Sequence variants of a minibinder against a MerR family regulator

The target is a MerR family transcriptional regulator from Priestia.

Target sequence: MENVLTIKEVANITGVSVHTLRYYEKIGLLSHIKRDENGYRQYCEGDLSWIAFLLRLRKTGMPMIQMKQFSDLRSQGNSTASSRRKLLEEHHSNVQEEIKELEGNLQEIQKKIAYYKELEKQ

Starting binder sequence: SEQDRIFEAINDELAEIFEGLVERGEDEAEAERVLRRVEELIAEATDPEYRRRLLVSREDAEEYVRAFRAIRARRASQ

Predicted starting complex, target first:
Amino acid sequence: MENVLTIKEVANITGVSVHTLRYYEKIGLLSHIKRDENGYRQYCEGDLSWIAFLLRLRKTGMPMIQMKQFSDLRSQGNSTASSRRKLLEEHHSNVQEEIKELEGNLQEIQKKIAYYKELEKQ
Amino acid sequence: SEQDRIFEAINDELAEIFEGLVERGEDEAEAERVLRRVEELIAEATDPEYRRRLLVSREDAEEYVRAFRAIRARRASQ
Repeated sequence: MENVLTIKEVANITGVSVHTLRYYEKIGLLSHIKRDENGYRQYCEGDLSWIAFLLRLRKTGMPMIQMKQFSDLRSQGNSTASSRRKLLEEHHSNVQEEIKELEGNLQEIQKKIAYYKELEKQ
Repeated sequence: SEQDRIFEAINDELAEIFEGLVERGEDEAEAERVLRRVEELIAEATDPEYRRRLLVSREDAEEYVRAFRAIRARRASQ
């Protein structure tokens, strides 16, 4: 039997607000969210996994427009798998470049720390 | 709460701006107005959680403004 969650429960689990979840639904990042007899949203485990993935994309800097493109392709089914993979490969490459830049900056900070440690001996 | 009402209104405006962006590429001025409004609210905010939510709204608004400017620049070159 599939567990279903309310919008408030999903917000608590994912760390985003109920307002953000409604916003994502309104702009088409979340589609086909089921409603109960009273009209309240029912989220399944698949919805939760999808929300978590969207949040990962956003946290790593994917533009909302590109997330919308990905979501639209996903809703078309398996025939768009190659297009979706290519979008993720491009994003992966962008994130790798950001990580490399951060690692370089961190090395310079480490050098400065070592410099000040030597200065303290004087 | 007042903060909830303000945040909901901002989300409604951002959603309409996004719809216009993806469908028509229109209304750069509206996106800029919403960005300025969000920046004013951030400057006045004292509640850390409210401020954090506004910072997310600012990121979305900034992206939409950049997207509109790119569209305008492309149209001007045609």

All structures and outcomes here are computed predictions rather than measurements, and real binding may differ.

1. Q: The starting binder is the template, the best design so far, on which edits are made. Its Phe18, in helix 1, rests against target Ile27, Met64, Ile65 and Lys68. Is predicted binding lost with Phe18 to Arg?

A: Yes, it declines sharply. The variant has no reliable placement on the target, probably because a charged group suits this largely hydrophobic patch poorly.

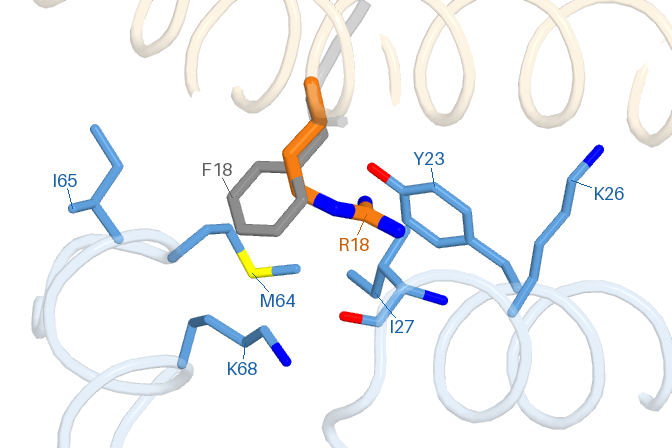
Phe18 to Arg on the template's pose, with the old side chain gray, the new one orange, and target Tyr23, Lys26, Ile27, Met64, Ile65 and Lys68 blue. Each close-up shows one of several predicted models, with close polar atoms joined by dashes; the text follows the consensus of the predictions, so the two can differ.

2. Q: Binder Glu19, in helix 1, only grazes target Lys26. Does the Glu19 to Asp variant enhance predicted binding?

A: No, it is about the same, and the template stays. The shorter acid makes no lasting target contact, suggesting a peripheral position. Elsewhere, binder Arg53 settles against target His19, and binder Glu63 loses its hydrogen bond to the backbone of target Ile65.

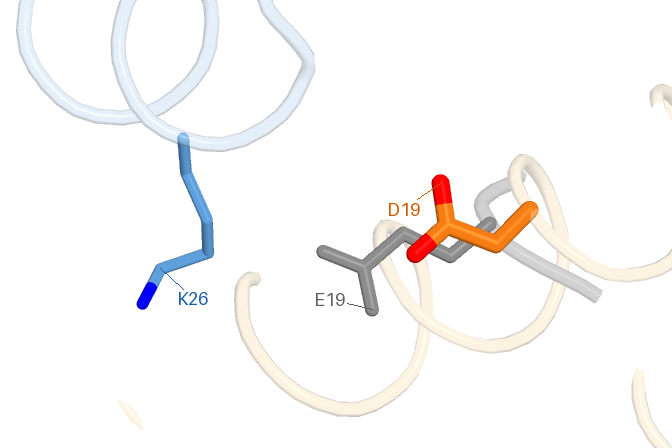
Glu19 to Asp, with target Lys26.

3. Q: In helix 1, binder Ala15 lies against target Tyr23 and Lys26, while Glu19 brushes that lysine. Does the variant with Ala15 to Leu and Glu19 to Gly lose predicted affinity?

A: Yes, a great deal. Its binding mode becomes uncertain. Leucine may crowd a close approach to the target, and glycine may loosen the helix, but the two effects cannot be separated here.

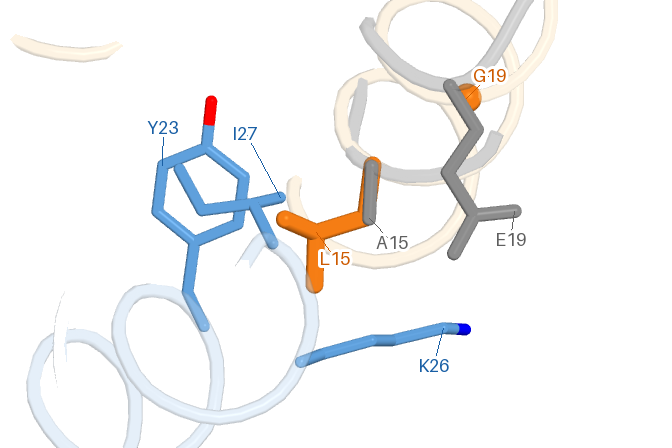
Ala15 to Leu and Glu19 to Gly on the template's pose, with target Tyr23, Lys26 and Ile27.

4. Q: In helix 3, binder Asp60 forms a hydrogen bond with target Tyr23 and a salt bridge with Arg58. Binder Glu63 touches target Pro63 and Met64 and hydrogen-bonds to the backbone of Met64 and Ile65. Can the variant with Asp60 to Arg and Glu63 to Gln out-bind the template?

A: No, it is predicted to fall far short. No dependable complex emerges. Removing two negative charges and adding a positive one near target Arg58 is plausibly unfavorable, though neither edit can be blamed alone.

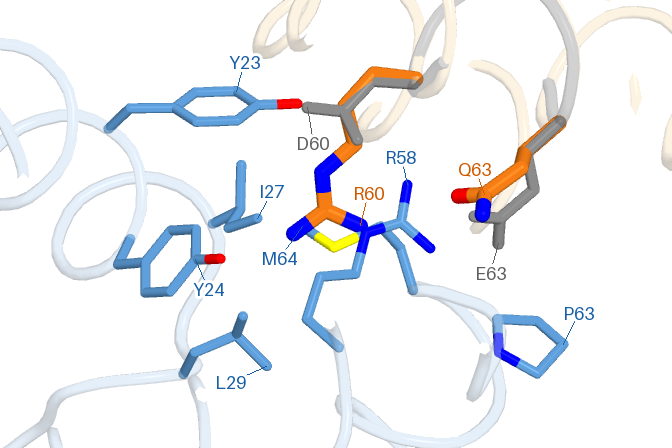
Asp60 to Arg and Glu63 to Gln on the template's pose, with target residues including Tyr23, Arg58, Pro63 and Met64.

5. Q: Binder Ala15 meets target Tyr23 and Lys26, and binder Phe18 covers the patch around target Ile27 and Met64. Suppose Ala15 to Val and Phe18 to Val are introduced. What happens to binding?

A: It is expected to weaken greatly. The new contacts are uncertain. Valine may be too bulky at 15, too short at 18, or both, and its branching near the backbone is generally unfavorable in helices.

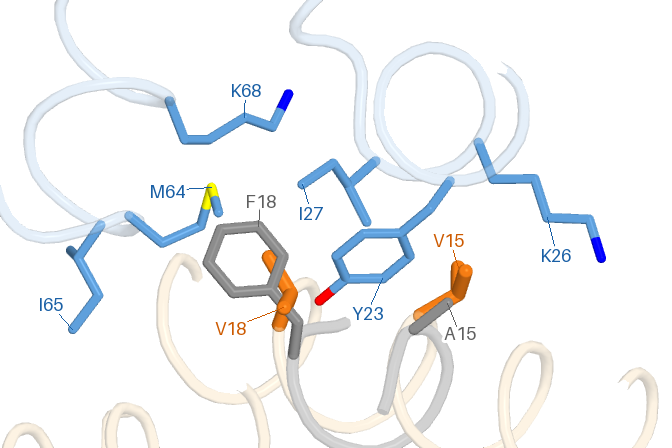
Ala15 to Val and Phe18 to Val, with target Tyr23, Lys26, Ile27, Met64, Ile65 and Lys68.

6. Q: In helix 1, binder Gln3 has no regular partner on the target, whereas Asn11 hydrogen-bonds to the backbone of target His19 and touches Tyr23. Is predicted binding lost with Gln3 to Ile and Asn11 to Phe?

A: Yes, it drops steeply. The binder is no longer placed with confidence. Position 11 is the likelier cause, since phenylalanine is larger and cannot make that hydrogen bond, but it is not tested alone.

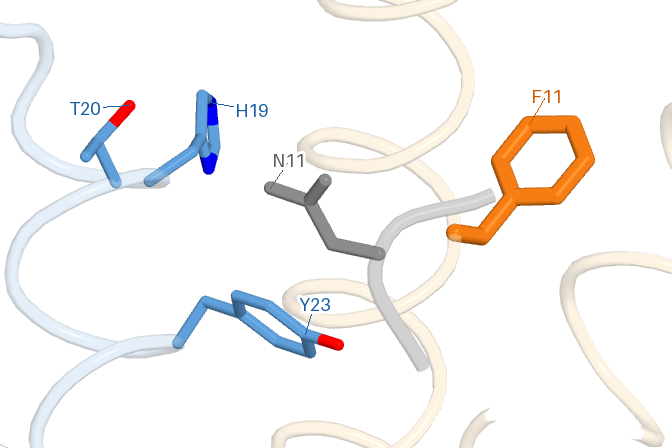
Asn11 to Phe, with target His19, Thr20 and Tyr23.

7. Q: Binder Arg53, in helix 3, lightly brushes target Ser17 and His19. Does the Arg53 to Val variant enhance binding?

A: No, it greatly reduces predicted binding. The complex is poorly defined, and the faint original contacts do not explain so large a loss.

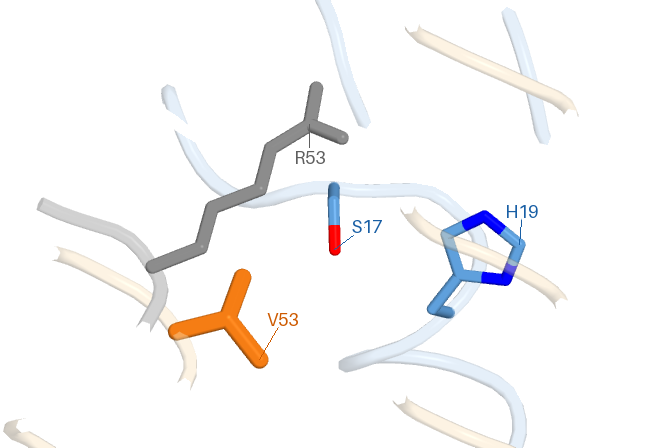
Arg53 to Val on the template's pose, with target Ser17 and His19.

8. Q: Binder Val65, in helix 3, makes no consistent contact with the target. Does the Val65 to Ile variant lose affinity?

A: No, predicted affinity is roughly preserved, and the template stays. Isoleucine also remains off the interface, which probably explains the tolerance. Binder Glu63 again loses its bond to the backbone of target Ile65 at little apparent cost.

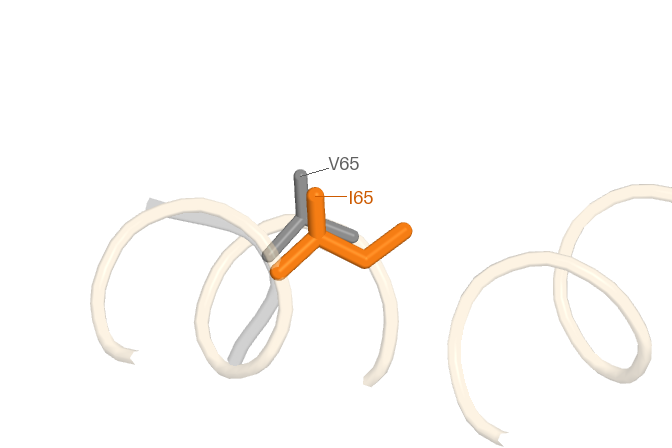
Val65 to Ile, with no target residue near enough to draw.

9. Q: Binder Ala15 presents just a methyl group to target Tyr23 and Lys26. Can the Ala15 to Ile variant out-bind the template?

A: No, it falls short in the prediction. It finds no convincing position on the target. This single edit supports the inference that helix 1 has little spare room here, even for a hydrophobic side chain.

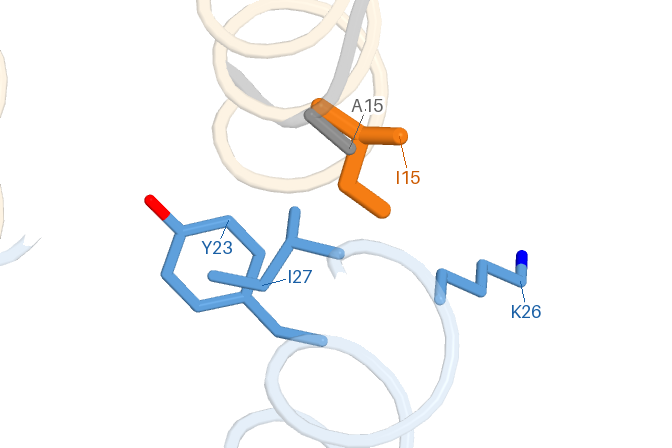
Ala15 to Ile, with target Tyr23, Lys26 and Ile27.

10. Q: Binder Glu59, in helix 3, makes glancing contact with target Arg58. Suppose Glu59 to Phe is introduced. What happens to binding?

A: It is predicted to weaken. The ring's contacts cannot be assigned reliably. The acid may help by attracting the arginine even without a steady salt bridge.

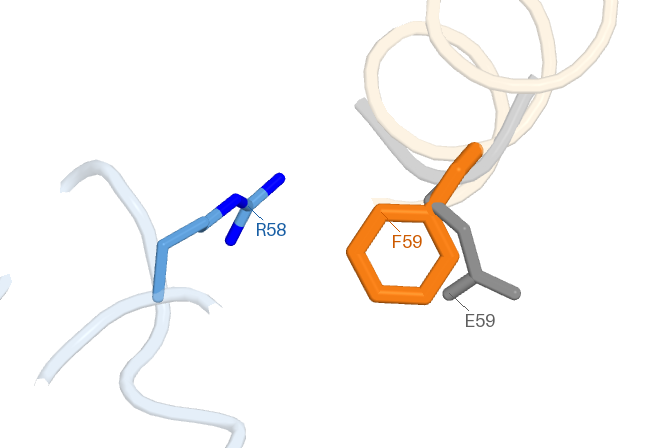
Glu59 to Phe, with target Arg58.

11. Q: In helix 1, binder Glu8 hydrogen-bonds to target His19 and forms a salt bridge with Arg22. Binder Phe18 sits on target Ile27, Met64, Ile65 and Lys68. Is predicted binding lost with Glu8 to Arg and Phe18 to Tyr?

A: Yes, it declines heavily. No trustworthy arrangement results. The new arginine may repel target Arg22, and the tyrosine hydroxyl may be costly to bury, but their shares of the loss are unknown.

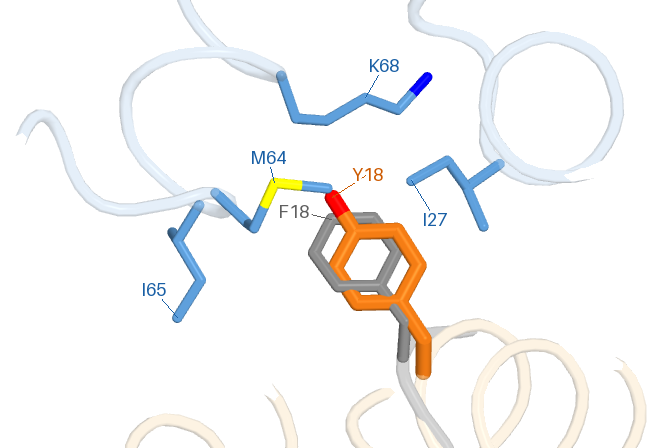
Phe18 to Tyr on the template's pose, with target Ile27, Met64, Ile65 and Lys68.

12. Q: Binder Glu8 pairs with target His19 and Arg22. Does the Glu8 to Gln variant enhance binding?

A: No, predicted binding is much reduced. The binder's placement becomes doubtful. Glutamine is similar in size and can still form hydrogen bonds, so the missing negative charge is the likely cause.

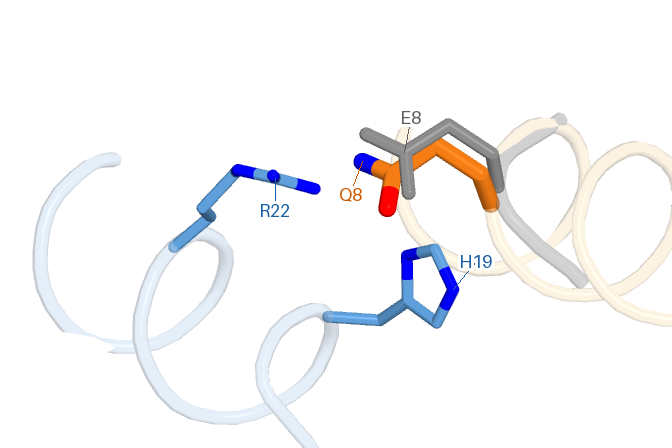
Glu8 to Gln on the template's pose, with target His19 and Arg22.

13. Q: Binder Leu21, in helix 1, leans on target Ile65. Does the Leu21 to Phe variant lose affinity?

A: Yes, computed affinity falls. The interface is no longer well defined. A broad, rigid ring may fit against the isoleucine less easily than leucine does.

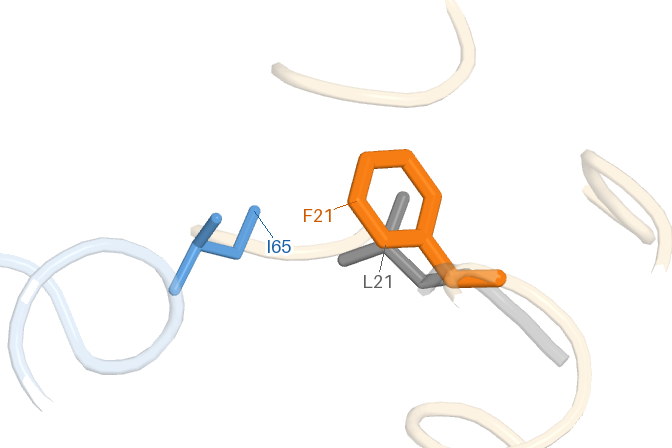
Leu21 to Phe, with target Ile65.

14. Q: Binder Ala15 touches target Tyr23 and Lys26, and binder Glu63 hydrogen-bonds to the backbone of target Met64 and Ile65. Can the variant with Ala15 to Glu and Glu63 to Leu out-bind the template?

A: No, it is modelled as far weaker. Its contacts are unresolved. Leucine's side chain cannot accept hydrogen bonds, and glutamate may crowd position 15 despite the nearby lysine. Either or both could be responsible.

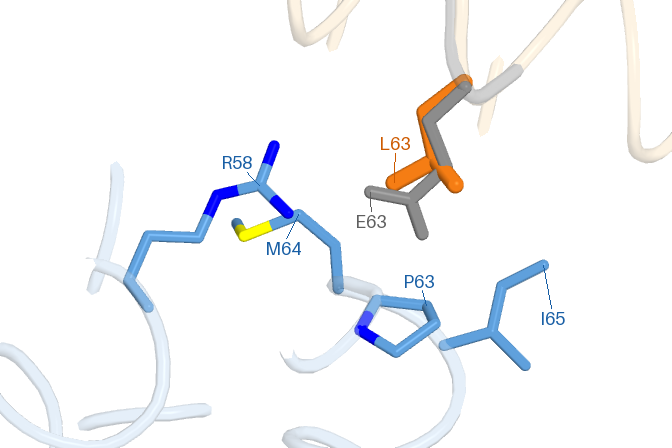
Glu63 to Leu on the template's pose, with target Arg58, Pro63, Met64 and Ile65.

15. Q: Binder Asp4, in helix 1, just reaches target His19, and binder Asp60 engages target Tyr23 and Arg58. Suppose Asp4 to Ser and Asp60 to Gly are introduced. What happens to binding?

A: It is expected to weaken severely. No clear binding mode remains. Glycine offers nothing in place of the lost contacts and may destabilize helix 3, though losing Asp4 could also contribute.

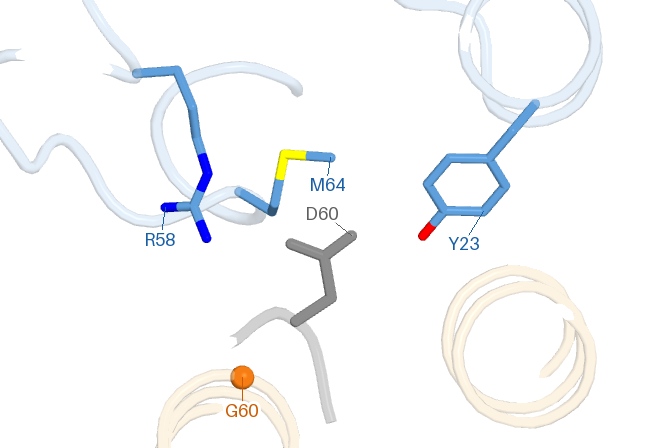
Asp60 to Gly, with target Tyr23, Arg58 and Met64.

16. Q: Binder Phe7, in helix 1, rests on target His19. Is binding lost with Phe7 to Val?

A: No, a large gain is predicted, and this variant becomes the template. Valine still touches His19, while binder Glu63 loses its bond to the backbone of target Ile65. These contacts do not explain the gain, though a smaller side chain may let the helix seat more comfortably.

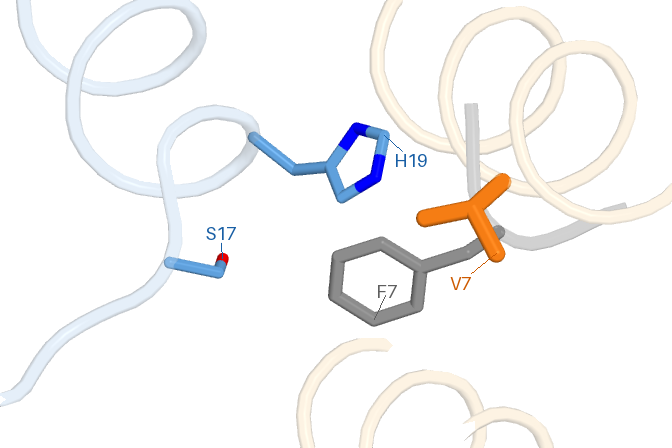
Phe7 to Val, with target Ser17 and His19.

17. Q: In the template carrying Val7, binder Asp60 forms a salt bridge with target Arg58. Does the Asp60 to Trp variant enhance binding?

A: Yes, it greatly enhances predicted binding and becomes the template. Tryptophan lies against target Thr20, Tyr23 and Met64, and burying that surface probably outweighs the lost salt bridge. Binder Val22 now touches target Lys68. Binder Arg53 hydrogen-bonds to target His19 but also nears the like charge of Arg22. Meanwhile, His19 loses its packing with binder Asp4 and Val7 and its hydrogen bond with Glu8.

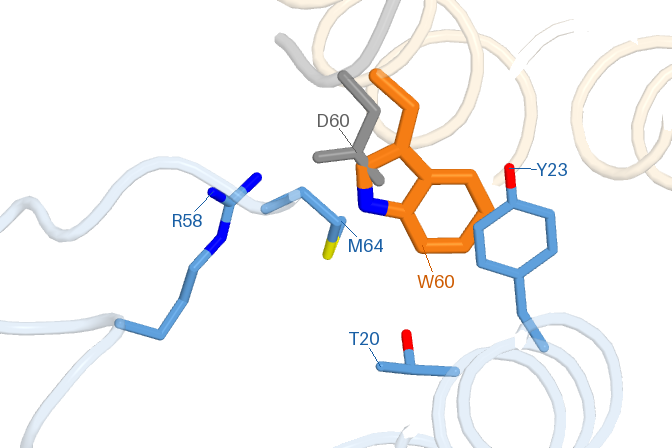
Asp60 to Trp, with target Thr20, Tyr23, Arg58 and Met64.

18. Q: Binder Glu63 now forms the salt bridge with target Arg58, touches Pro63 and hydrogen-bonds to the backbone of Met64. Does the Glu63 to Asp variant lose affinity?

A: Yes, the predicted loss is large. The variant cannot be positioned reliably. Since the charge is unchanged, reach probably matters: aspartate may be too short to serve both the arginine and the backbone.

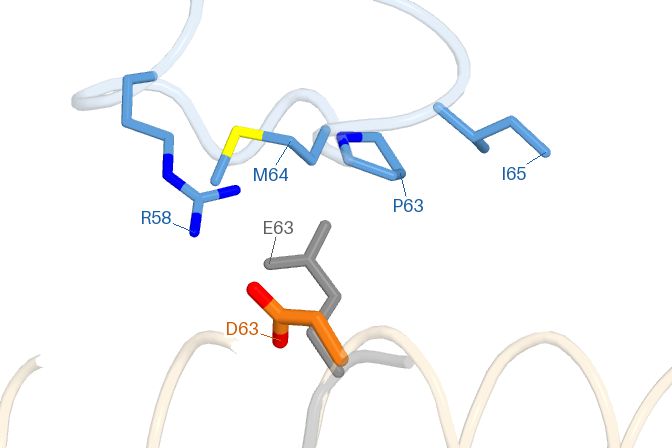
Glu63 to Asp on the template's pose, with target Arg58, Pro63, Met64 and Ile65.

19. Q: Binder Asp27, in a loop, has no persistent target contact. Binder Arg53 touches and hydrogen-bonds to target His19, close to target Arg22. Can the variant with Asp27 to Gly and Arg53 to Asp out-bind the template?

A: Yes, it is predicted to, and both edits are kept. Gly27 stays off the interface, and Asp53 rests against target His19. Binder Asp4 and Val7 regain contact with that histidine, Asp4 adding a hydrogen bond, while binder Val22 leaves target Lys68. Relief of repulsion from Arg22 is a plausible reason. However, valine at 53 also removes the positive charge and fares badly on the starting template, so a polar or acidic replacement may matter. The loop edit could contribute too.

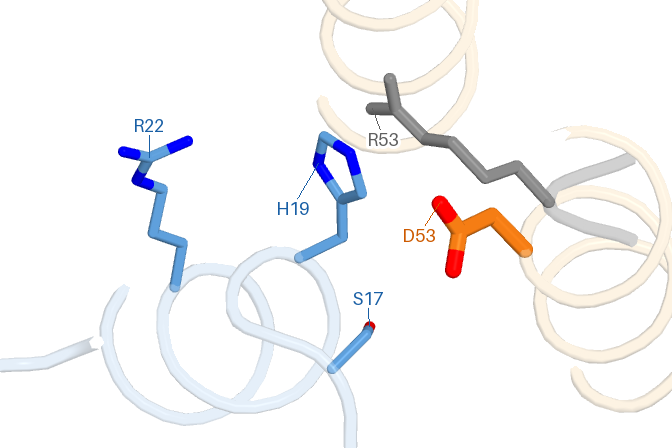
Arg53 to Asp, with target Ser17, His19 and Arg22.

The best design overall is variant 19, which carries Phe7 to Val, Asp27 to Gly, Arg53 to Asp and Asp60 to Trp. It ranks far above the starting binder, and its interface is predicted with confidence.

Final binder sequence: SEQDRIVEAINDELAEIFEGLVERGEGEAEAERVLRRVEELIAEATDPEYRRDLLVSREWAEEYVRAFRAIRARRASQ

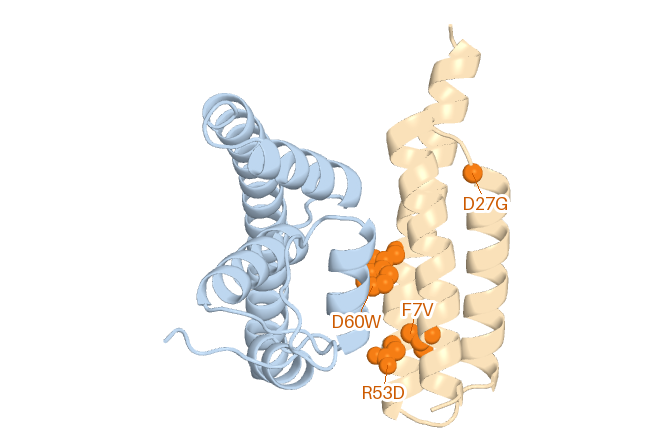
The whole final complex, with the target pale blue, the binder pale orange and the side chains that differ from the start as orange spheres.

The predictions favor a binder that covers the target's hydrophobic surface from two helices. Helix 1 places Phe18 on target Ile27, Met64, Ile65 and Lys68, Leu21 on target Ile65, and Asn11 and Leu14 on target Tyr23. Helix 3 adds the large ring of Trp60 over target Thr20, Tyr23 and Met64, while binder Tyr64 hydrogen-bonds to that tyrosine. Small side chains are preferred at two binder positions: valine over phenylalanine at 7, and alanine at 15.

Around this core, the predictions favor acids facing the target's basic residues. Binder Glu8 pairs with target Arg22 and Lys26, and binder Asp12 with the same lysine. Binder Glu63 has the length to reach both target Arg58 and the Met64 backbone. Binder Asp4 and Asp53 sit against target His19, although neither is tested in isolation.

The single edits to avoid, by these predictions, are arginine at binder position 18, glutamine at 8, aspartate at 63, valine at 53, isoleucine at 15, and phenylalanine at 21 or 59. Phenylalanine at 11, valine or tyrosine at 18, glycine or arginine at 60, and uncharged residues at 63 also look unfavorable, on the weaker evidence of paired edits.